# Side-chain changes in a nanobody directed at a thioredoxin-like domain

A tyrosine on a β-strand, with a helical phenylalanine and several aliphatic side chains for company, gave the target site its largely hydrophobic character. The target was a spermatogenesis-associated protein 20-like TRX domain-containing protein, and the binder was a nanobody. All structures and outcomes came from structure prediction and interface scoring, and none was confirmed by experiment.

Target sequence: MAENRLKNETSPYLLQHAHNPVDWYAWNEESLKKAKDENKPIFLSVGYSACHWCHVMAHESFENEDVAKFMNENFVNIKVDREERPDLDDIYQKVCQIATGQGGWPLSVFLTPYQKPFYVGTYFPVLDSYGRPGFGSICRQLAQAWKEKPKDIEKSADNFLVALQKTETVKSIFKVRQDYFG

Starting nanobody: DVQLVESGGGLVQPGGSLRLSCAASGFAFSIYSMGWFRQAPGKEREFIGGIGPLSDGTYYAVSVKGRFTISRDNSKNTLYLQMNSLRPEDTAVYYCAASLSRERIRRGDPIYWGQGTLVTVSS

Co-folded model of the target and the binder:
């Protein structure tokens, strides 16, 4: 039975995912440094213990060995319990609300190695359905875009963040926490 | 430099069809929401429809639903508008637009705009 870094956490939510085939990290210096050193985007998943759709997404995608293998090869995968890190939950929920018009959990965010969002949503089914791309397809397309056009994605993330910072709440949060992202 | 360049406009008879293209460069096209707008002489710019990032769904204004189809080819960085059953009231300059926020597209406040291409529907 494979174990990831979440086995060392105390959050019941994080511990529930310590045996996912996804190589989950917690949000810490090690994982953020890994993303920078390997020049890989971060996949951030935020949820909590009682979240029904967080469990559904984990079962469909994060417990799927093919999806997990692709995620492990192409992203630094970080899982956050909103009850432990309400600061991170608040920031990226607001990003999701501004970008998509809605928020919720599970929160799914693709970040540059410097924690700037470039794609955000909540729940994604594993397979394409109803004309919408599934989580596997999203991961493949974003990994490909990062490999082919990393500087374009970095520029887009910077512009996206500037646009989001124009709201008073987002400005305050990013202004105070720049050293966190950087 | 970000560029959005529309093409394919022209003169067409009522009931006819026309396909517009929007060639994009200077940004990571596939992760942007894209939209089409039009502006008839003397009128405000009107949202026609949009398509999500990674081709994540399409949506249309009531005035064009069922007649217009939006698609994108992310490998060619190109957005398309297929217009069928054209009417004289479809005469306008057509613009493509881009944003990371689909809400900004829907509200008519995108980050990037194209130059426009003229479509004239007249007998």
């Amino acid at each position: 039975m494979a174990e990831n870094r979440l086995k060392n956490e105390t959050s019941p939510y994080l511990l529930q995912h310590a045996h996912n085939p996804v190589d989950w990290y917690a949000w810490n210096e090690e994982s953020l440094k890994k993303a920078k050193d390997e020049n890989k985007p971060i996949f951030l998943s935020v949820g909590y213990s009682a979240c029904h759709w967080c469990h559904v997404m984990a079962h469909e995608s994060f417990e799927n060995e093919d999806v997990a293998k692709f995620m492990n090869e192409n992203f630094v995968n970080i899982k956050v319990d909103r009850e432990e890190r309400p600061d991170l939950d608040d920031i990226y929920q607001k990003v999701c609300q501004i970008a998509t018009g809605q928020g919720g959990w599970p929160l799914s965010v693709f970040l540059t190695p410097y924690q700037k969002p470039f794609y955000v949503g909540t729940y994604f089914p594993v397979l394409d359905s109803y004309g919408r791309p599934g989580f596997g397809s999203i991961c493949r397309q974003l990994a490909q875009a990062w490999k082919e056009k990393p500087k374009d994605i970095e520029k887009s993330a910077d512009n996206f963040l500037v646009a989001l910072q124009k709201t008073e709440t987002v400005k305050s949060i990013f202004k105070v926490r720049q050293d966190y992202f950087g | 430099d970000v560029q959005l360049v529309e093409s394919g406009g022209g003169l067409v008879q009522p009931g006819g069809s026309l396909r517009l293209s929007c060639a994009a460069s200077g940004f990571a096209f596939s992760i942007y929401s894209m939209g089409w707008f039009r502006q008839a002489p003397g009128k405000e710019r009107e949202f026609i429809g949009g398509i999500g990032p990674l081709s994540d769904g399409t949506y249309y204004a009531v005035s064009v639903k069922g007649r217009f189809t939006i698609s994108r080819d992310n490998s060619k960085n190109t957005l398309y508008l297929q217009m069928n059953s054209l009417r004289p009231e479809d005469t306008a300059v057509y613009y493509c637009a881009a944003s990371l926020s689909r809400e900004r597209i829907r509200r008519g406040d995108p980050i990037y705009w194209g130059q426009g291409t003229l479509v004239t529907v007249s007998s």

Numbering is sequential along each chain and follows no antibody scheme. Initially, the binder's CDR1 lay against target F118, L142, D152, I153 and S156. CDR2 met target Y119, P133, I138 and Q141, while CDR3 reached target F160. Each nanobody mutant was made from, and compared with, the best design so far.

(1) The first mutant combined I31T, D56E and G57N. Binder I31 had rested on target F118 and L142, D56 on target P133, and G57 had grazed target G131. The mutant was inferior by the score and could not be placed reliably. A smaller, polar threonine may have weakened a hydrophobic contact, although the changes were not separated.

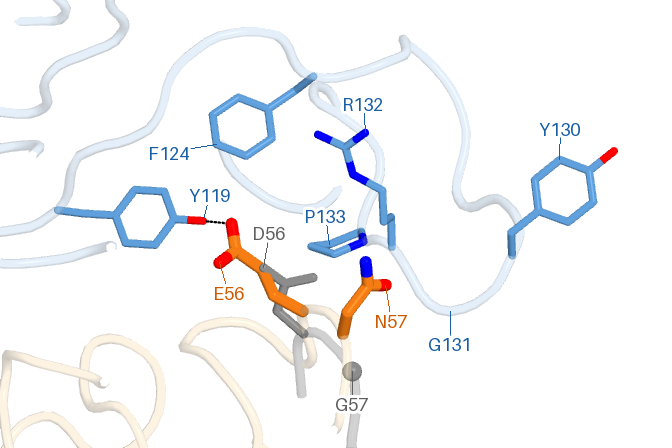
D56E and G57N are shown near target Y130, G131, R132 and P133, with old side chains gray, new ones orange and target residues blue. Throughout, dashed lines are the polar contacts of just the one model drawn; only those that persist from model to model count as bonds in the text.

(2) G26R, L54F and L100R replaced a glycine that brushed target K155, a leucine against target I138 and Q141, and a leucine against target F160. The model found binding less likely and offered no dependable pose. Added bulk and charge probably suited these largely nonpolar contacts poorly.

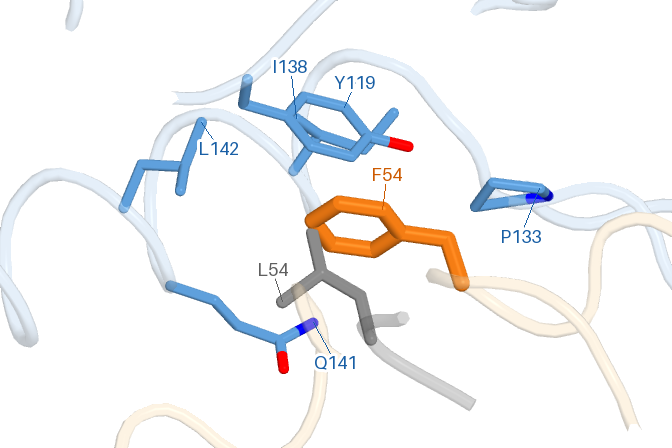
L54F is shown among target Y119, P133, I138, Q141 and L142.

(3) R104A and I105L altered CDR3 residues with no consistent target contact. Together they were predicted to stabilize the complex and were carried forward. Neither new residue engaged the target, but the nanobody shifted: its Y32 hydrogen-bonded to target N159, and its L100 met target S156 and N159. The benefit was presumably indirect, through loop conformation.

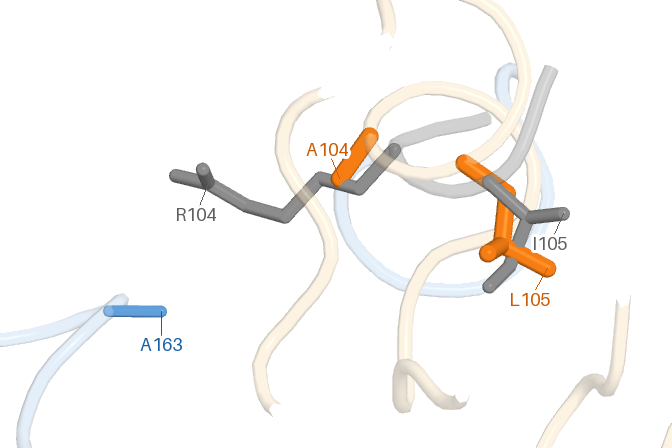
R104A and I105L are shown with target A163.

(4) D109Q neutralized another CDR3 residue lacking a steady partner on the target. This mutant was far superior by the score and became the best design so far. Q109 made no lasting contact either, so local chemistry did not explain the gain. In the shifted pose, the backbones of binder G26 and A28 hydrogen-bonded to target N159 and S156, respectively, which may have outweighed the loss of binder Y32's bond to S156.

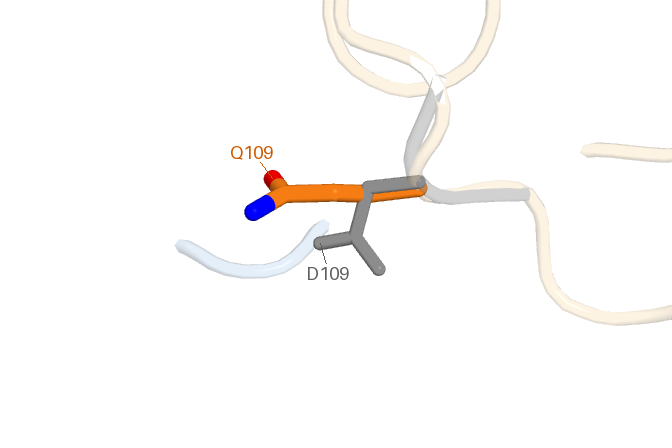
D109Q is shown with the old binder laid onto the new pose and no target residue close enough to draw.

(5) Y32H and G52A changed a CDR1 tyrosine that skimmed target S156 and F160 and a CDR2 glycine without regular contacts. The pair was predicted to be damaging. H32 hydrogen-bonded to target S156, but the binder moved and lost the backbone bonds of G26 and A28, apparently a poor exchange.

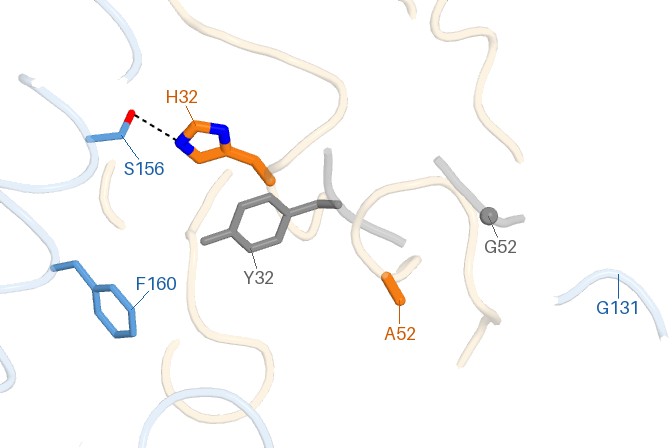
Y32H and G52A are shown with target G131, S156 and F160.

(6) I31L moved the branch point of a CDR1 side chain that now lay against target Y119 and L142. The mutant was expected to be a weaker binder. L31 met target L142 and I153, binder A28 lost its backbone bond, and binder G26 switched from target N159 to K155. Shape, beyond hydrophobicity, seemed to govern how the loop sat.

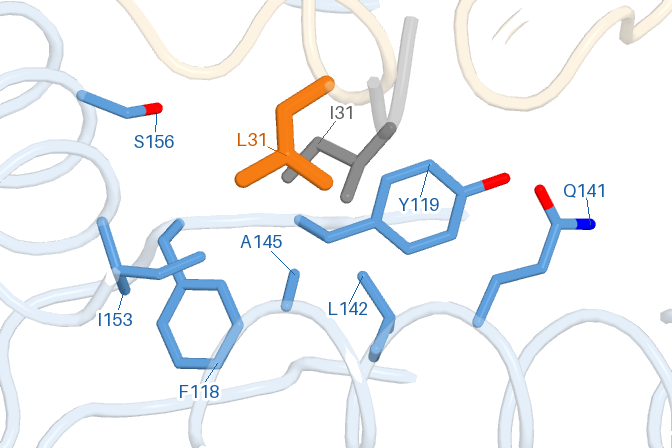
I31L is shown among target F118, Y119, L142 and I153.

(7) A28L, L100Y and R102P came together. Binder A28 had contacted target D152, I153 and S156, and L100 target Y119 and F160, while R102 had bonded to the backbone of target Y130. The combination was predicted to destabilize the complex greatly. Y100 reached further, even bonding to the backbone of target F118, and L28 added target K149. However, the bond to Y130 disappeared, as did those from binder N74 to target K149 and binder Y112 to target N159. These losses, or proline's rigidity, may have outweighed the broader packing.

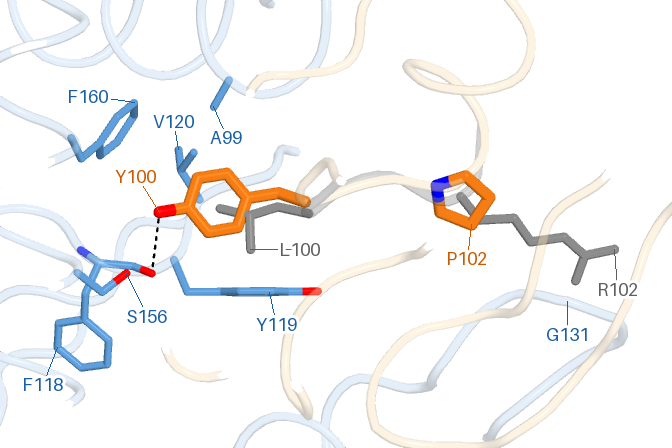
L100Y and R102P are shown with target A99, F118, Y119, G131 and F160.

(8) G26A and R107Y replaced the glycine whose backbone bonded to target N159 and a CDR3 arginine that bonded to the backbone of target T100 and leaned on target Q102. The mutant was far inferior by the score, with no trustworthy placement. Glycine's flexibility or arginine's reach may have been needed.

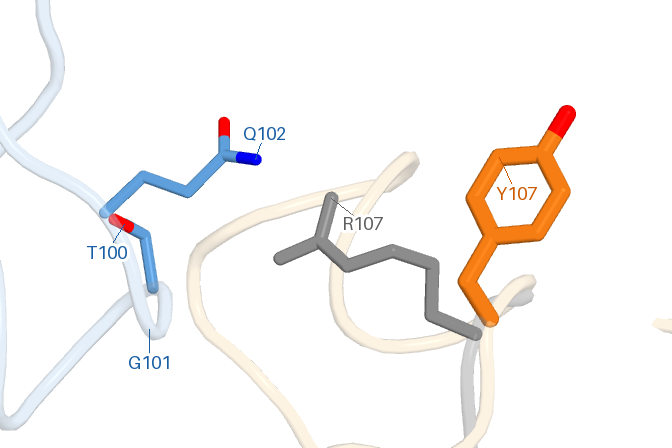
R107Y is shown near target T100, G101 and Q102, with the mutant laid onto the earlier design's pose.

(9) S30E lengthened and charged a CDR1 residue in glancing contact with target Q141 and A145. By the model, binding became much less likely. E30 met target A145 and formed a salt bridge with target K149, but the backbone bonds from binder N74 to K149 and binder G26 to target N159 vanished. The new ion pair may have displaced more useful interactions.

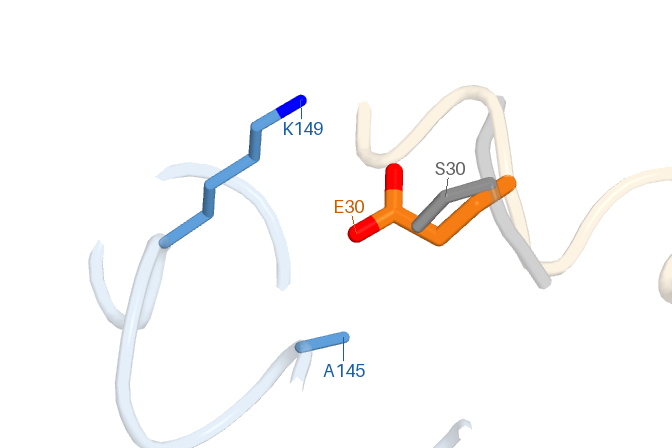
S30E is shown beside target A145 and K149.

(10) A28Y put an aromatic ring where a methyl group had lain against target D152 and I153. The result was inferior by the score. Y28 contacted target A145, K149 and I153 and hydrogen-bonded to target E148, yet CDR1 lost its backbone bonds and I31's packing on target Y119 and L142. A small residue probably let the loop approach the helix closely.

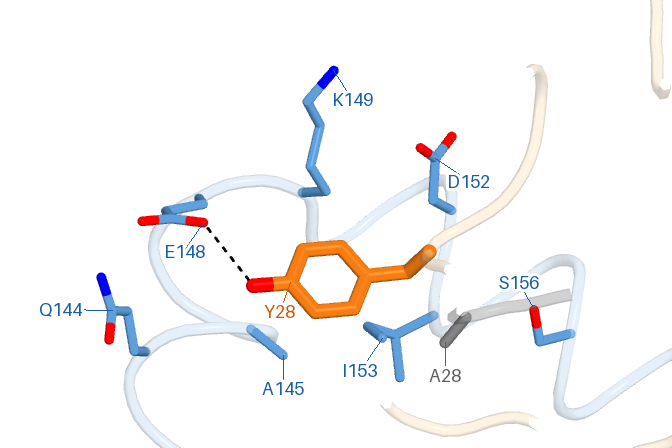
A28Y is shown with target A145, E148, K149, D152 and I153.

(11) F27N and D56R replaced a CDR1 phenylalanine lightly touching target D152, S156 and N159, and a CDR2 aspartate near the like charge of target D128. A much weaker binder was expected, and its placement was uncertain. The charge reversal looked electrostatically favorable, so the phenylalanine may have been supporting CDR1, but neither change was tested alone.

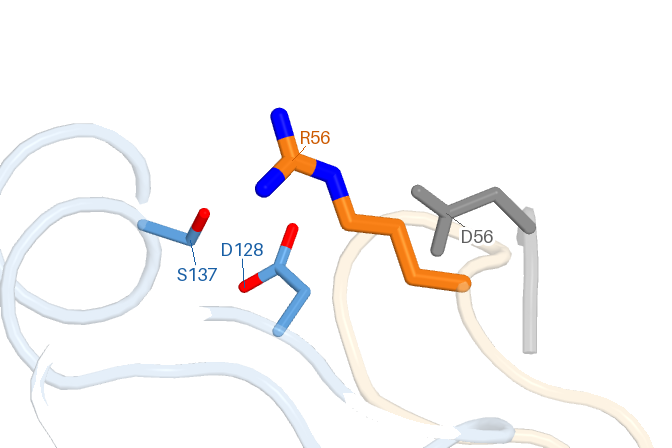
D56R is shown near target D128 and S137, with the mutant laid onto the earlier design's pose.

(12) R102V and I111F both lay in CDR3. Binder R102 had bonded to the backbone of target Y130, close to the positive target R132, and I111 had touched target A99 and F160. The pair was predicted to be advantageous and was kept. V102 rested against target R132, while F111 extended the packing to target I98 and A163. Wider hydrophobic coverage, reduced repulsion or both may have helped.

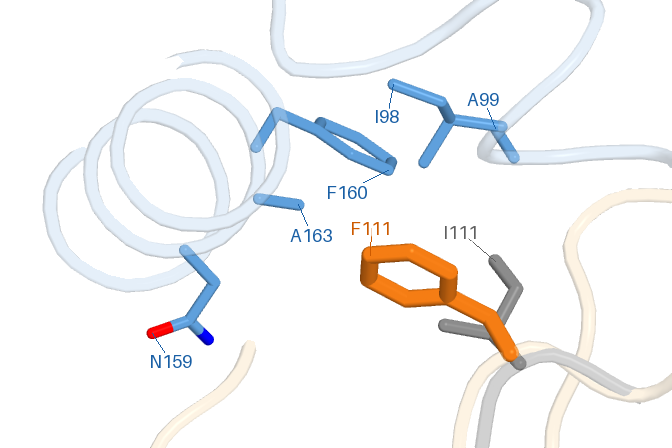
I111F is shown with target I98, A99, N159, F160 and A163.

(13) G57S and F111I changed the glycine grazing target G131 and the ring spanning target I98, A99, F160 and A163. They were predicted to be tolerated, leaving the score about level, and were not kept. S57 still only brushed target G131, and I111 reached just target A99 and F160. Binder D56 no longer sat near target D128, perhaps offsetting the lost packing.

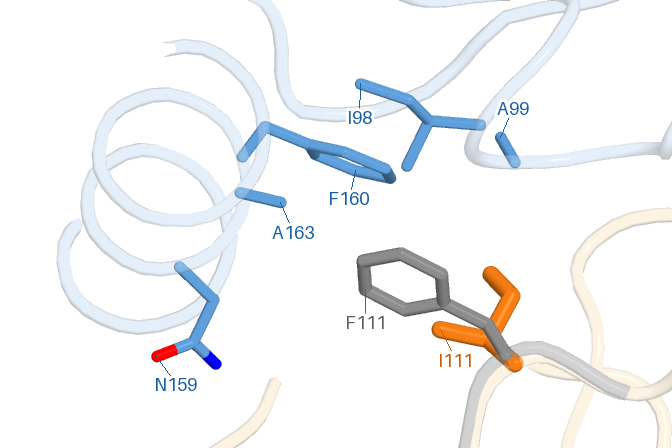
F111I is shown with target I98, A99, N159, F160 and A163.

(14) Y32L and F111M replaced two aromatic residues, one skimming target S156 and F160, the other covering the patch around target I98 and F160. The model made binding far less likely and settled on no reliable pose. Since isoleucine had been tolerated at binder position 111, loss of Y32 was the likelier cause, although this was not isolated.

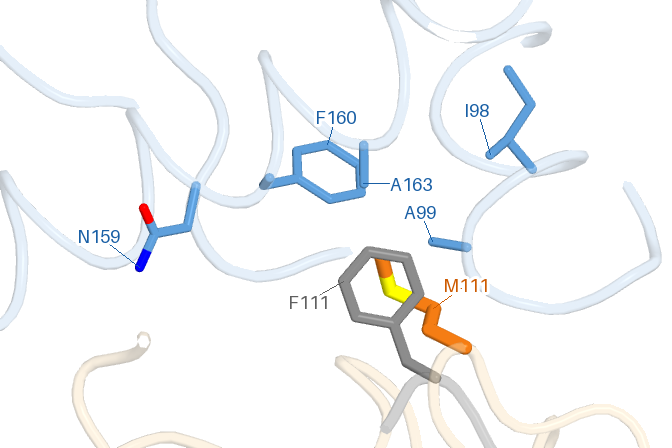
F111M is shown with target I98, A99, N159, F160 and A163.

(15) P53L, R107N and Y112T changed a proline against target P133 and Q141, the arginine bonded to the backbone of target T100, and the tyrosine bonded to target N159. They were predicted to be severely damaging. L53 met target Y119, I138 and Q141, but N107 and T112 held no lasting contact. These shorter side chains probably could not reach the former partners.

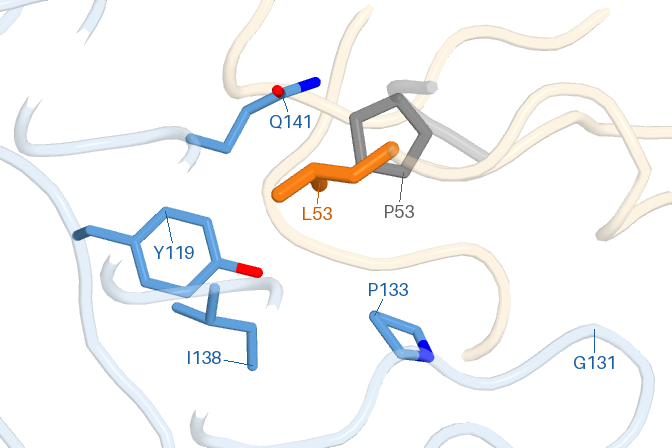
P53L is shown among target Y119, G131, P133, I138 and Q141.

(16) S33A, G57S and V102R altered two residues that grazed target G131 and the valine against target R132. The mutant was expected to be a stronger binder and was retained. A33 had no regular partner, S57 settled against target G131, and R102 lay along target R132 despite their like charges. Binder L54 gained packing on target Y119 and I138 and a backbone bond to target Q141. A closer CDR2 fit may explain the gain, although no single change could be credited.

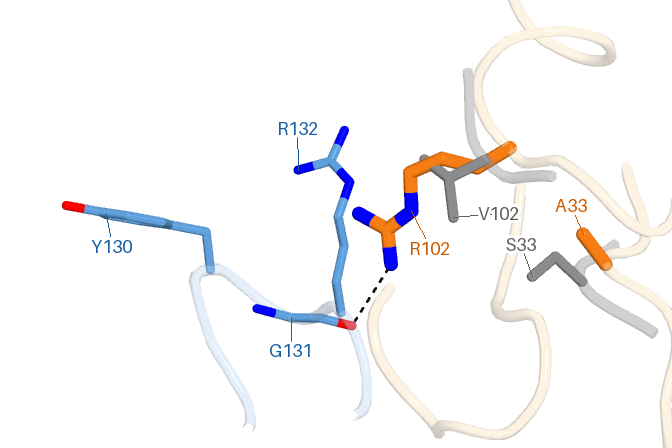
V102R and S33A are shown with target Y130, G131 and R132.

Mutant 16 was the best overall. It differed from the start by S33A, G57S, R104A, I105L, D109Q and I111F, was far superior to it by the score, and had a confidently predicted interface.

Final nanobody: DVQLVESGGGLVQPGGSLRLSCAASGFAFSIYAMGWFRQAPGKEREFIGGIGPLSDSTYYAVSVKGRFTISRDNSKNTLYLQMNSLRPEDTAVYYCAASLSREALRRGQPFYWGQGTLVTVSS

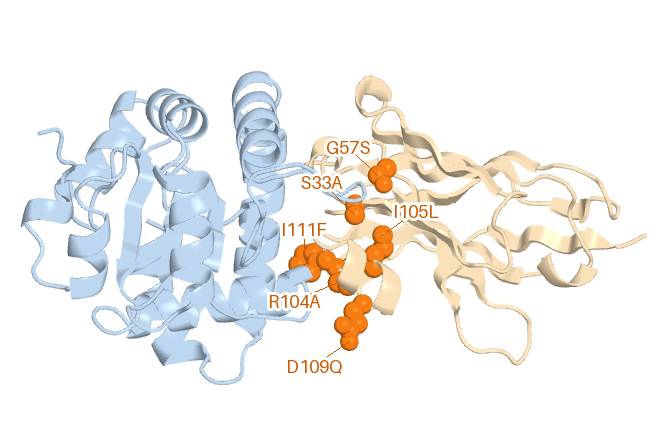
The final complex is shown with the target pale blue, the binder pale orange and side chains that differ from the start as orange spheres.

The predictions favored hydrophobic binder residues across the site: I31 and L54 against target Y119 and L142, L100 against target Y119 and F160, and phenylalanine, or perhaps isoleucine, at position 111 beside target F160. They favored small residues at binder positions 26 and 28, whose backbones bonded to target N159 and S156. Long polar side chains completed the interface, with binder E103, R107 and Y112 reaching target R132, T100 and N159, respectively. Glutamine was strongly preferred to aspartate at binder position 109, despite making no steady contact. The predictions disfavored bulk at binder position 28, glutamate at 30, leucine at 31, and combinations that removed F27, Y32 or R107. Mutants that gained side-chain contacts at the expense of the CDR1 backbone bonds consistently fared worse.